A tryptophan sits next to the last residue of the target chain, offering a broad aromatic face and a ring NH that can donate a hydrogen bond. The target is a death domain-containing protein from snakes of the family Elapidae, and the binder is a helical miniprotein of 71 residues. Everything said here about structure and binding comes from computed predictions, not from measurement.

Target sequence: MALIPCCFPGSPVSSLPETVVLMDKAPLPSRSLQQGRNLYTIINAVPVRRWKEFVRGLGLQDGEIELVELEHSQFREQQYEMLKRWCQQRGASLAAILDNLEAMQLGGCAQELKEKLQNLLLRWG

Starting binder sequence: QSDRREMRRFLRRARREAERRGQRGELVFWINFALEQLPRISPARIRRFLRRIRRARGESPEDAFAAIFQN

The two are predicted to dock like this:
């Protein structure tokens, strides 16, 4: 496990640990991380500072959020796990995500995400 | 048009299998997304998808979808 914080304060993309593991070139070598690749398209569309507001708006309970925070030290892993747990809930859908972003007054983010996901389907052939 | 019906049947089968296994909520999410978008997917792309599915012989519908979706 590579404990690679955002290199605070220093270099946001320091070459130190990531030359082996860039998000595409050197992923943590776990099969489950490959399964979550498309979930990162969603995660990356949400402003980082508003992440908890986002997952609460989707309906994730505070206890679930706190449990994930205790179980994972890296924020990117917390985001993935929170979204993964939400996907297991009844009613999880793209529409729910877009509606939530609109409710957060992030309509621009919602439109951009919608376009990125539609383009993802174009690559499925 | 028969290709689109075949794809829909495949996606529904993959969804049923994923739901039965109980640990595949994120995969079910993407299968539902694919089902929602299916009417908007071009016939040529559906043909390519079906070709990839047929090459995945021996795998369950769920595993075949996961393999294609992963890449």
């Amino acid at each position: 496990m590579a404990l690679i914080p955002c290199c605070f304060p220093g270099s946001p993309v320091s070459s130190l640990p990531e030359t082996v593991v860039l998000m595409d070139k050197a992923p943590l070598p776990s099969r489950s991380l490959q399964q979550g690749r498309n979930l990162y398209t969603i995660i990356n569309a949400v402003p980082v500072r508003r992440w908890k507001e986002f997952v609460r708006g989707l309906g994730l309970q505070d206890g679930e959020i706190e449990l994930v925070e205790l179980e994972h030290s890296q924020f990117r892993e917390q985001q993935y796990e929170m979204l993964k747990r939400w996907c297991q809930q009844r009613g999880a859908s793209l529409a729910a995500i877009l509606d939530n972003l609109e409710a957060m007054q992030l309509g621009g983010c919602a439109q951009e995400l919608k376009e990125k996901l539609q383009n993802l389907l174009l690559r499925w052939g | 048009q028969s290709d689109r019906r075949e794809m829909r049947r495949f996606l529904r089968r993959a969804r049923r299998e994923a739901e039965r296994r109980g640990q595949r909520g994120e995969l079910v999410f993407w299968i539902n997304f694919a089902l929602e978008q299916l009417p908007r997917i071009s016939p040529a792309r559906i043909r390519r998808f079906l070709r990839r599915i047929r090459r995945a012989r021996g795998e369950s519908p769920e595993d075949a979808f996961a393999a294609i979706f992963q890449n």

That tryptophan is the target's W124, and the binder meets it with A34, F49, F65 and F69. Along binder helix 2, F29, W30 and F33 cover a largely hydrophobic surface that includes the target's L39, I42, L94, L117 and L121, while E26 hydrogen-bonds to the target's Y80. All substitutions are in the binder. Each variant is compared with the parent, the best design up to that point.

Variant 1 changes W to N at position 30, in helix 2, and is a much poorer predicted binder. The parent's indole lies against the target's N38, L39, I42 and L117. With asparagine, no reliable complex is predicted, probably because a small polar amide cannot cover that mostly nonpolar patch.

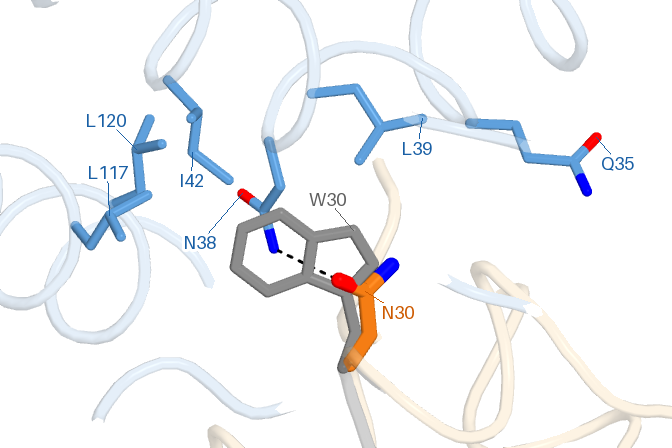
W to N at position 30 near the target's N38, L39, I42 and L117, with the old side chain gray, the new one orange and target residues blue. The close-ups each come from a single predicted structure, whose polar contacts are dashed; only those that persist from model to model count as bonds in the text.

Variant 2 combines A to R at position 34, R to K at position 48 and Q to N at position 70, and predicted affinity decreases sharply. In the parent, A34 touches the target's W124, R48 meets its G125, and Q70 grazes its Q34. The variant has no dependable placement. A long charged side chain may fit badly beside W124, but the three effects cannot be separated.

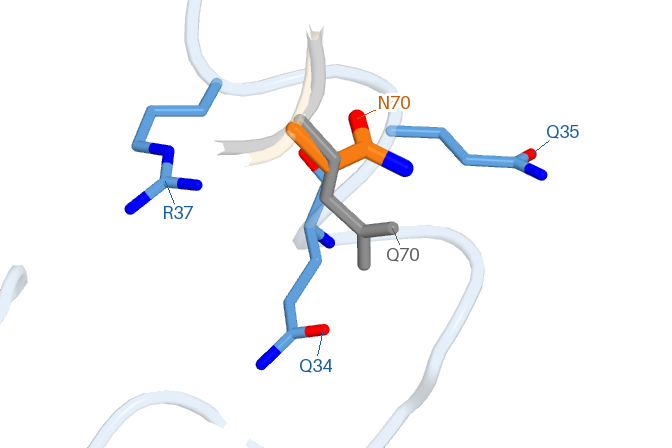
Q to N at position 70 near the target's Q34, Q35 and R37, with the variant laid onto the parent's pose.

Variant 3, Q to L at position 37 in helix 2, gives a predicted loss. Both side chains contact the target's L121, while the binder's F49 loses contact with W124. Added hydrophobicity alone is evidently not enough here; the branched leucine may disturb the neighboring fit.

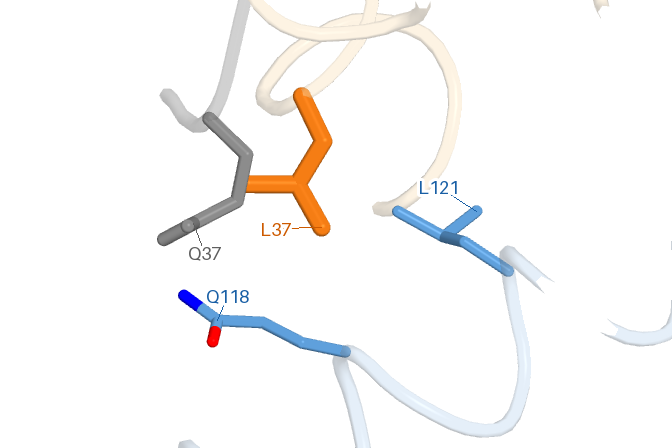
Q to L at position 37, beside the target's Q118 and L121.

Variant 4 changes F to M at position 69, in helix 4, and predicted affinity increases. Phenylalanine lies against the target's N38 and W124, methionine against W124 alone. Elsewhere, the binder's W30 now reaches L120 and W124, and the backbone of its G25 hydrogen-bonds to the target's Q88. A slender, flexible, nonpolar side chain may let helix 2 settle more closely. This variant becomes the parent.

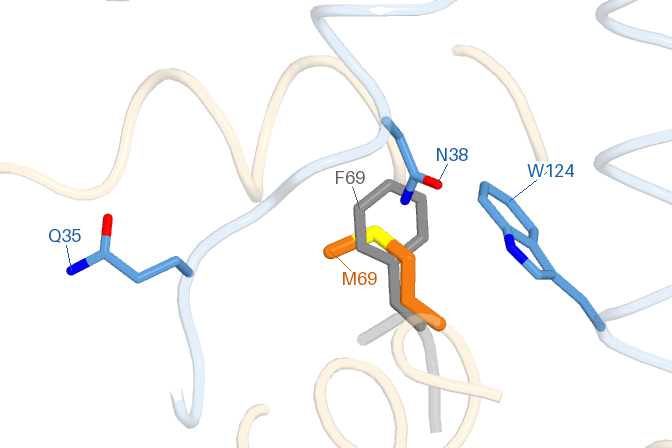
F to M at position 69, with the target's Q35, N38 and W124.

Variant 5 carries E to I at position 26, A to E at position 34 and M to R at position 69. The result is a large predicted loss, with no convincing binding arrangement. Isoleucine cannot make E26's hydrogen bond to the target's Y80, and the other substitutions put charges where nonpolar side chains border W124. Any of these could contribute.

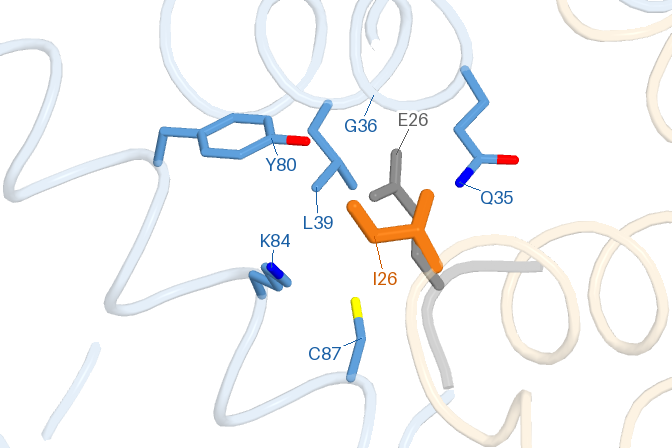
E to I at position 26, near the target's L39, Y80 and K84.

Variant 6, Q to M at position 70 in helix 4, is a poorer predicted binder. Glutamine rests against the target's Q34, whereas methionine finds no lasting partner, and the hydrogen bond from the binder's G25 to Q88 disappears. This polar edge of the site seems to offer methionine little.

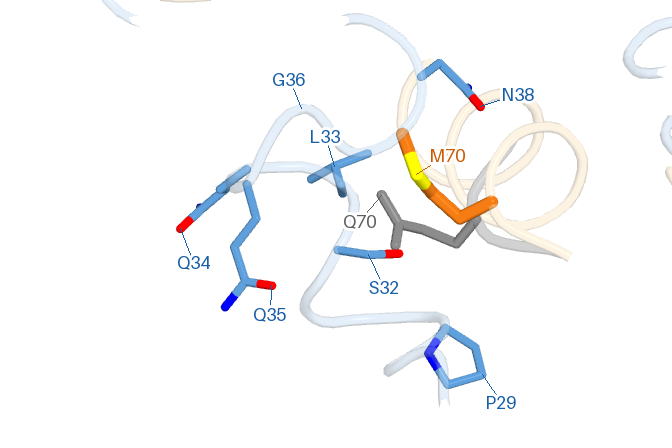
Q to M at position 70, near the target's Q34, Q35 and G36.

In variant 7, M to D at position 69, predicted affinity decreases greatly. Aspartate hydrogen-bonds to the target's W124 in place of methionine's nonpolar contact, and the binder's A34 comes closer to that ring. However, W30 loses L120 and W124, and G25 loses its bond to Q88, undoing the contacts gained in variant 4. A new hydrogen bond need not repay the loss of packing and the cost of stripping water from a charge.

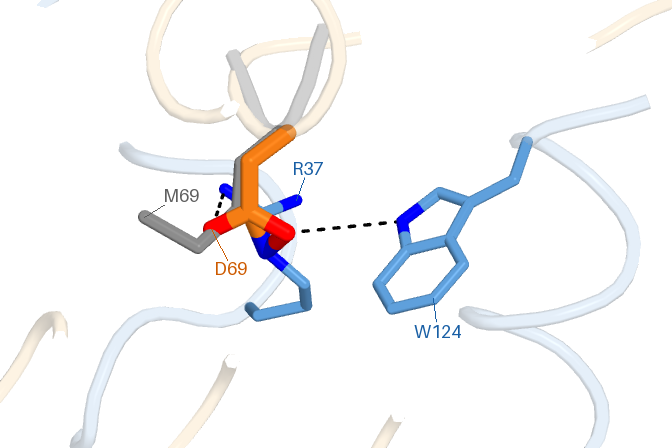
M to D at position 69 beside the target's R37 and W124, with the parent laid onto the variant's pose.

Variant 8 brings together G to Q at position 25, F to Y at position 33 and M to I at position 69, for a predicted loss. Q25 touches the target's Q88 but lacks glycine's backbone hydrogen bond. Y33 keeps phenylalanine's contacts with L94, L117, L121 and W124 and adds a hydrogen bond to the L117 backbone, while I69 stays against W124. The missing bond to Q88 is a possible cause, though no substitution is tested alone.

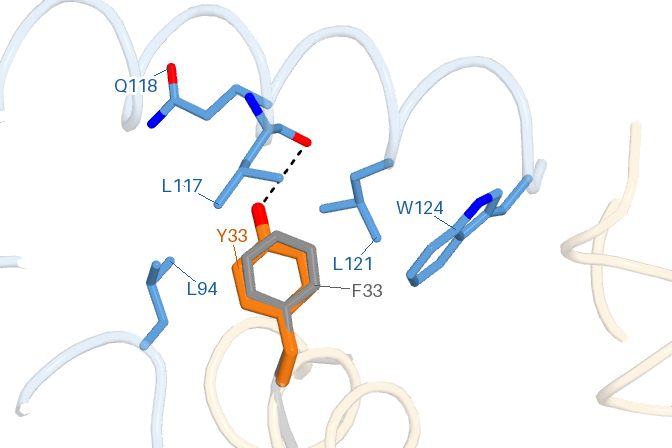
F to Y at position 33, among the target's L94, L117, L121 and W124.

Variant 9 makes Q to M at position 37, I to M at position 41 and R to F at position 45, and is a better predicted binder. M37 in helix 2 and M41 in the following loop both keep contact with the target's L121. In helix 3, R45 touches L122 and hydrogen-bonds to its backbone; F45 gives up that bond but spreads across L121, L122, W124 and G125. The binder's E26 also gains packing against Y80, and its Q70 against the target's G36. Broader nonpolar coverage of the target's C-terminal end is a plausible explanation, but the credit belongs to the group. This variant is the new parent.

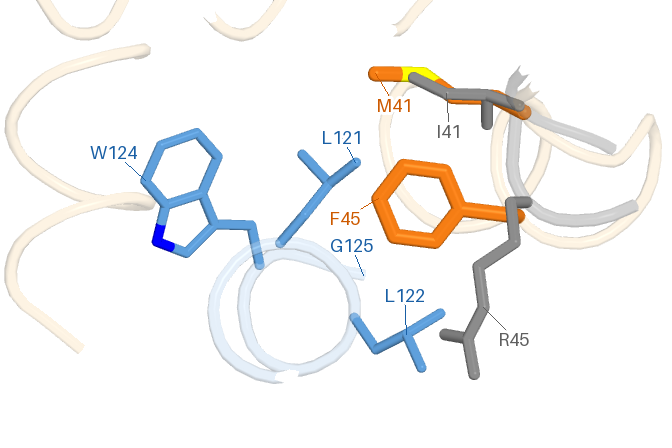
R to F at position 45 and I to M at position 41, with the target's L121, L122, W124 and G125.

Variant 10 has R to K at position 24, G to D at position 25 and F to D at position 33. Predicted affinity decreases steeply, and the binder cannot be placed with confidence. In the parent, R24 brushes the target's Q88 and G25 hydrogen-bonds to it, while F33 sits among L94, L117, L121 and W124. A carboxylate in that hydrophobic pocket is the likeliest problem, although the other substitutions may add to it.

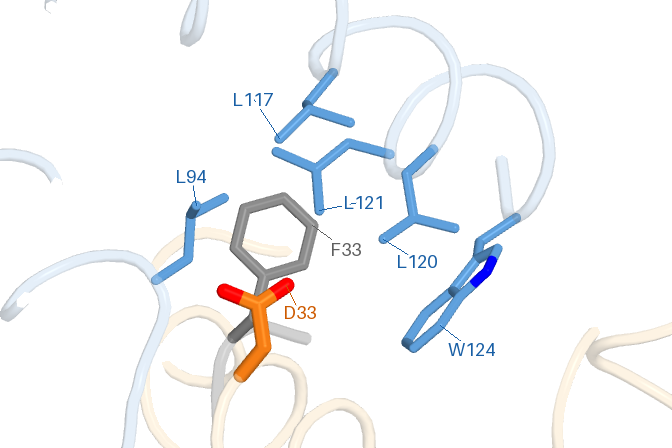
F to D at position 33, surrounded by the target's L94, L117, L120, L121 and W124.

With W to K at position 30, F to Y at position 33 and E to I at position 36, variant 11 is a far poorer predicted binder. No trustworthy complex emerges. The parent's E36 only skims the target's L94, and Y33 keeps its pocket in variant 8. Suspicion therefore falls mainly on lysine, which replaces W30's broad nonpolar surface with a thin, charged chain.

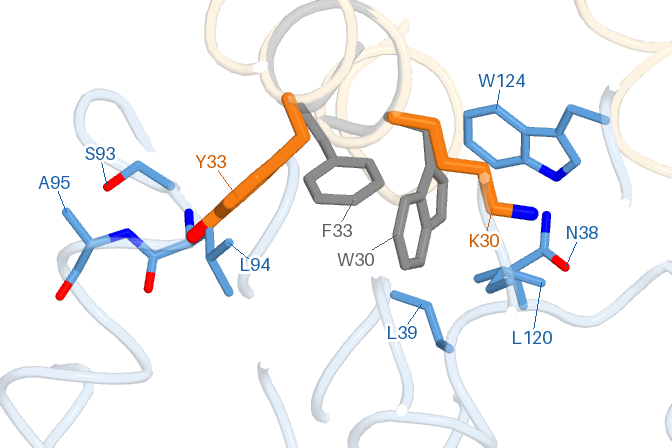
F to Y at position 33 and W to K at position 30 near the target's L39, L94, L120 and W124, with the variant laid onto the parent's pose.

Variant 12, R to E at position 52 in helix 3, produces a large predicted loss. Arginine hydrogen-bonds to the backbone of the target's R123 and W124; with glutamate, the binding arrangement becomes uncertain. The likely reason is that arginine can donate hydrogen bonds to the free carbonyls at a helix end, whereas glutamate cannot and is repelled by their partial negative charge.

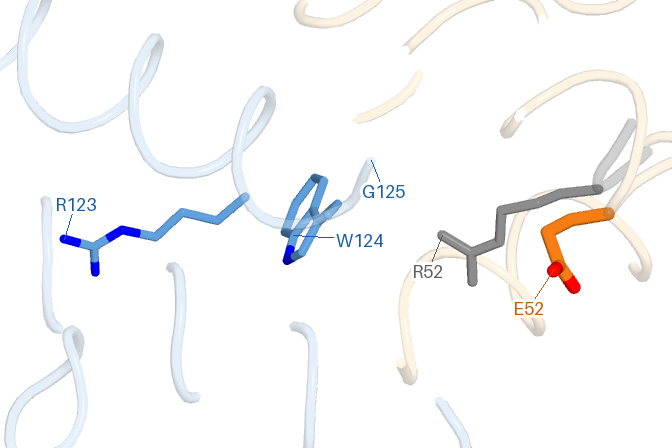
R to E at position 52, beside the target's R123, W124 and G125.

Variant 13 joins Q to R at position 23, W to N at position 30 and A to V at position 34, and predicted affinity decreases substantially. R23 loses glutamine's faint contact with the target's Q88, and V34 grazes L121 instead of W124. N30 hydrogen-bonds to the target's N38 but abandons tryptophan's hydrophobic contacts. The binder shifts, separating F33 from W124, breaking the G25 bond to Q88 and bringing its R40 near the target's like-charged K114. New contacts, from M37 to Q118 and R52 to W124, apparently do not compensate.

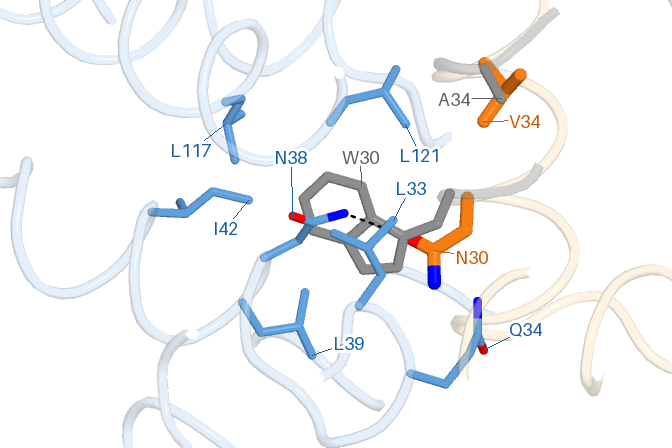
W to N at position 30 and A to V at position 34, with the target's N38, L39, I42, L117 and L121.

Variant 14 makes W to N at position 30 alone in the current parent, and the predicted loss is again large. Here tryptophan spans the target's N38, L39, I42, L117, L120 and W124, and without it no reliable complex forms in the model. The improvements elsewhere do not make W30 dispensable.

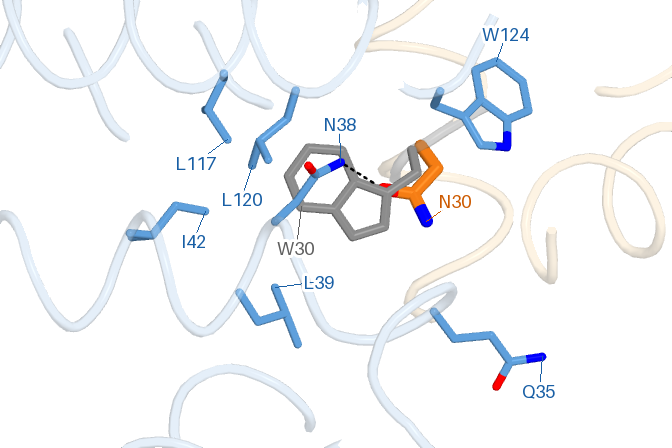
W to N at position 30, with the target's N38, L39, I42, L117, L120 and W124.

Variant 15 combines R to N at position 24, M to L at position 41 and R to Q at position 48, and is a much poorer predicted binder. N24 no longer brushes the target's Q88, L41 still meets L121, and Q48 keeps only a trace of arginine's contact with G125. The binder's M37 gains Q118, but G25 loses its bond to Q88, E26 its packing against Y80, and F49 its contact with W124. Both ends of the interface seem to loosen, with no single substitution identifiable as the cause.

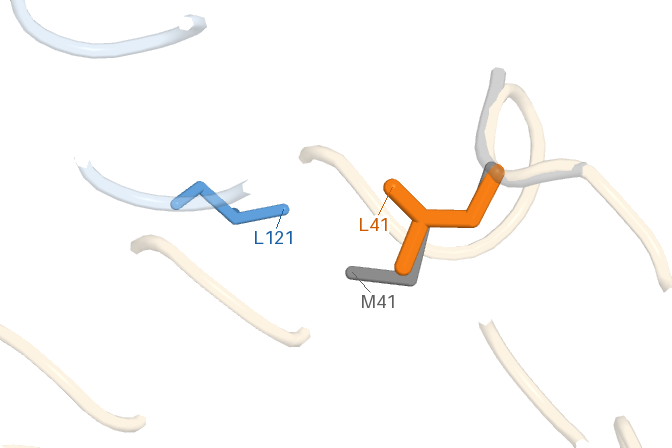
M to L at position 41, next to the target's L121.

Variant 16 changes N to L at position 71, the binder's C-terminus, and predicted affinity decreases greatly. Asparagine has no consistent target partner, and leucine merely grazes the target's N38. Yet the binder shifts: E26 leaves Y80, G25 loses its bond to Q88, and R40 approaches the target's K114, although R48 gains a hydrogen bond to the G125 backbone. The local contacts do not explain why this substitution moves the binder.

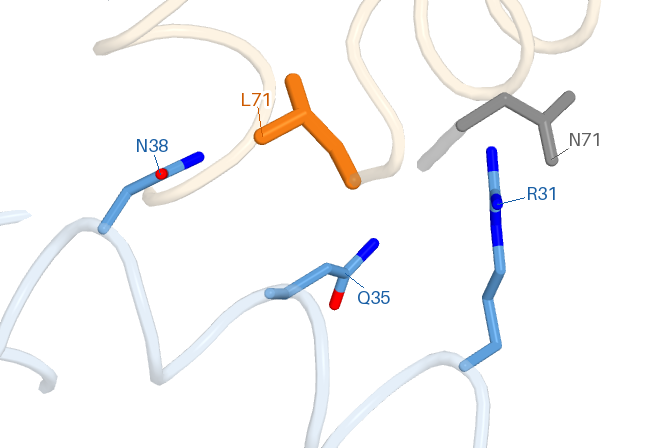
N to L at position 71 near the target's R31, Q35 and N38, with the parent laid onto the variant's pose.

The best design overall is variant 9, which carries M37, M41, F45 and M69. It is a far better predicted binder than the starting design, and its interface is modelled with confidence.

Final binder sequence: QSDRREMRRFLRRARREAERRGQRGELVFWINFALEMLPRMSPAFIRRFLRRIRRARGESPEDAFAAIMQN

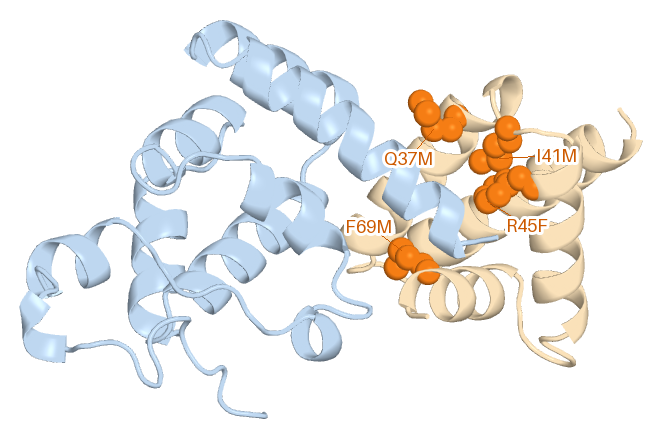
The final complex, with the target pale blue, the binder pale orange and the side chains that differ from the start as orange spheres.

The predictions favor a binder that lays large aromatic side chains across this target's hydrophobic surface. W30 has the strongest support, bridging the target's L39 and I42 to L117, L120 and W124. Beside it, F33 fills the pocket of L94, L117, L121 and W124, and F29, never varied, covers the region around I42, W86 and I97. The target's W124 is best served by nonpolar neighbors: the binder's F45, F49, F65, I68 and M69, with methionine preferred to phenylalanine or aspartate at position 69. M37, M41 and F45 are favored as a set around the target's L121.

At the rim, the predictions favor particular polar groups: R52 donating to the backbone of the target's R123 and W124, E26 bonding to Y80, the G25 backbone bonding to Q88, and the original Q70 and N71 at the binder's tail. They argue against small polar or charged side chains in the hydrophobic center, a negative charge at position 52, nonpolar replacements at the tail, and giving up broad packing around W30 or M69 for an isolated hydrogen bond.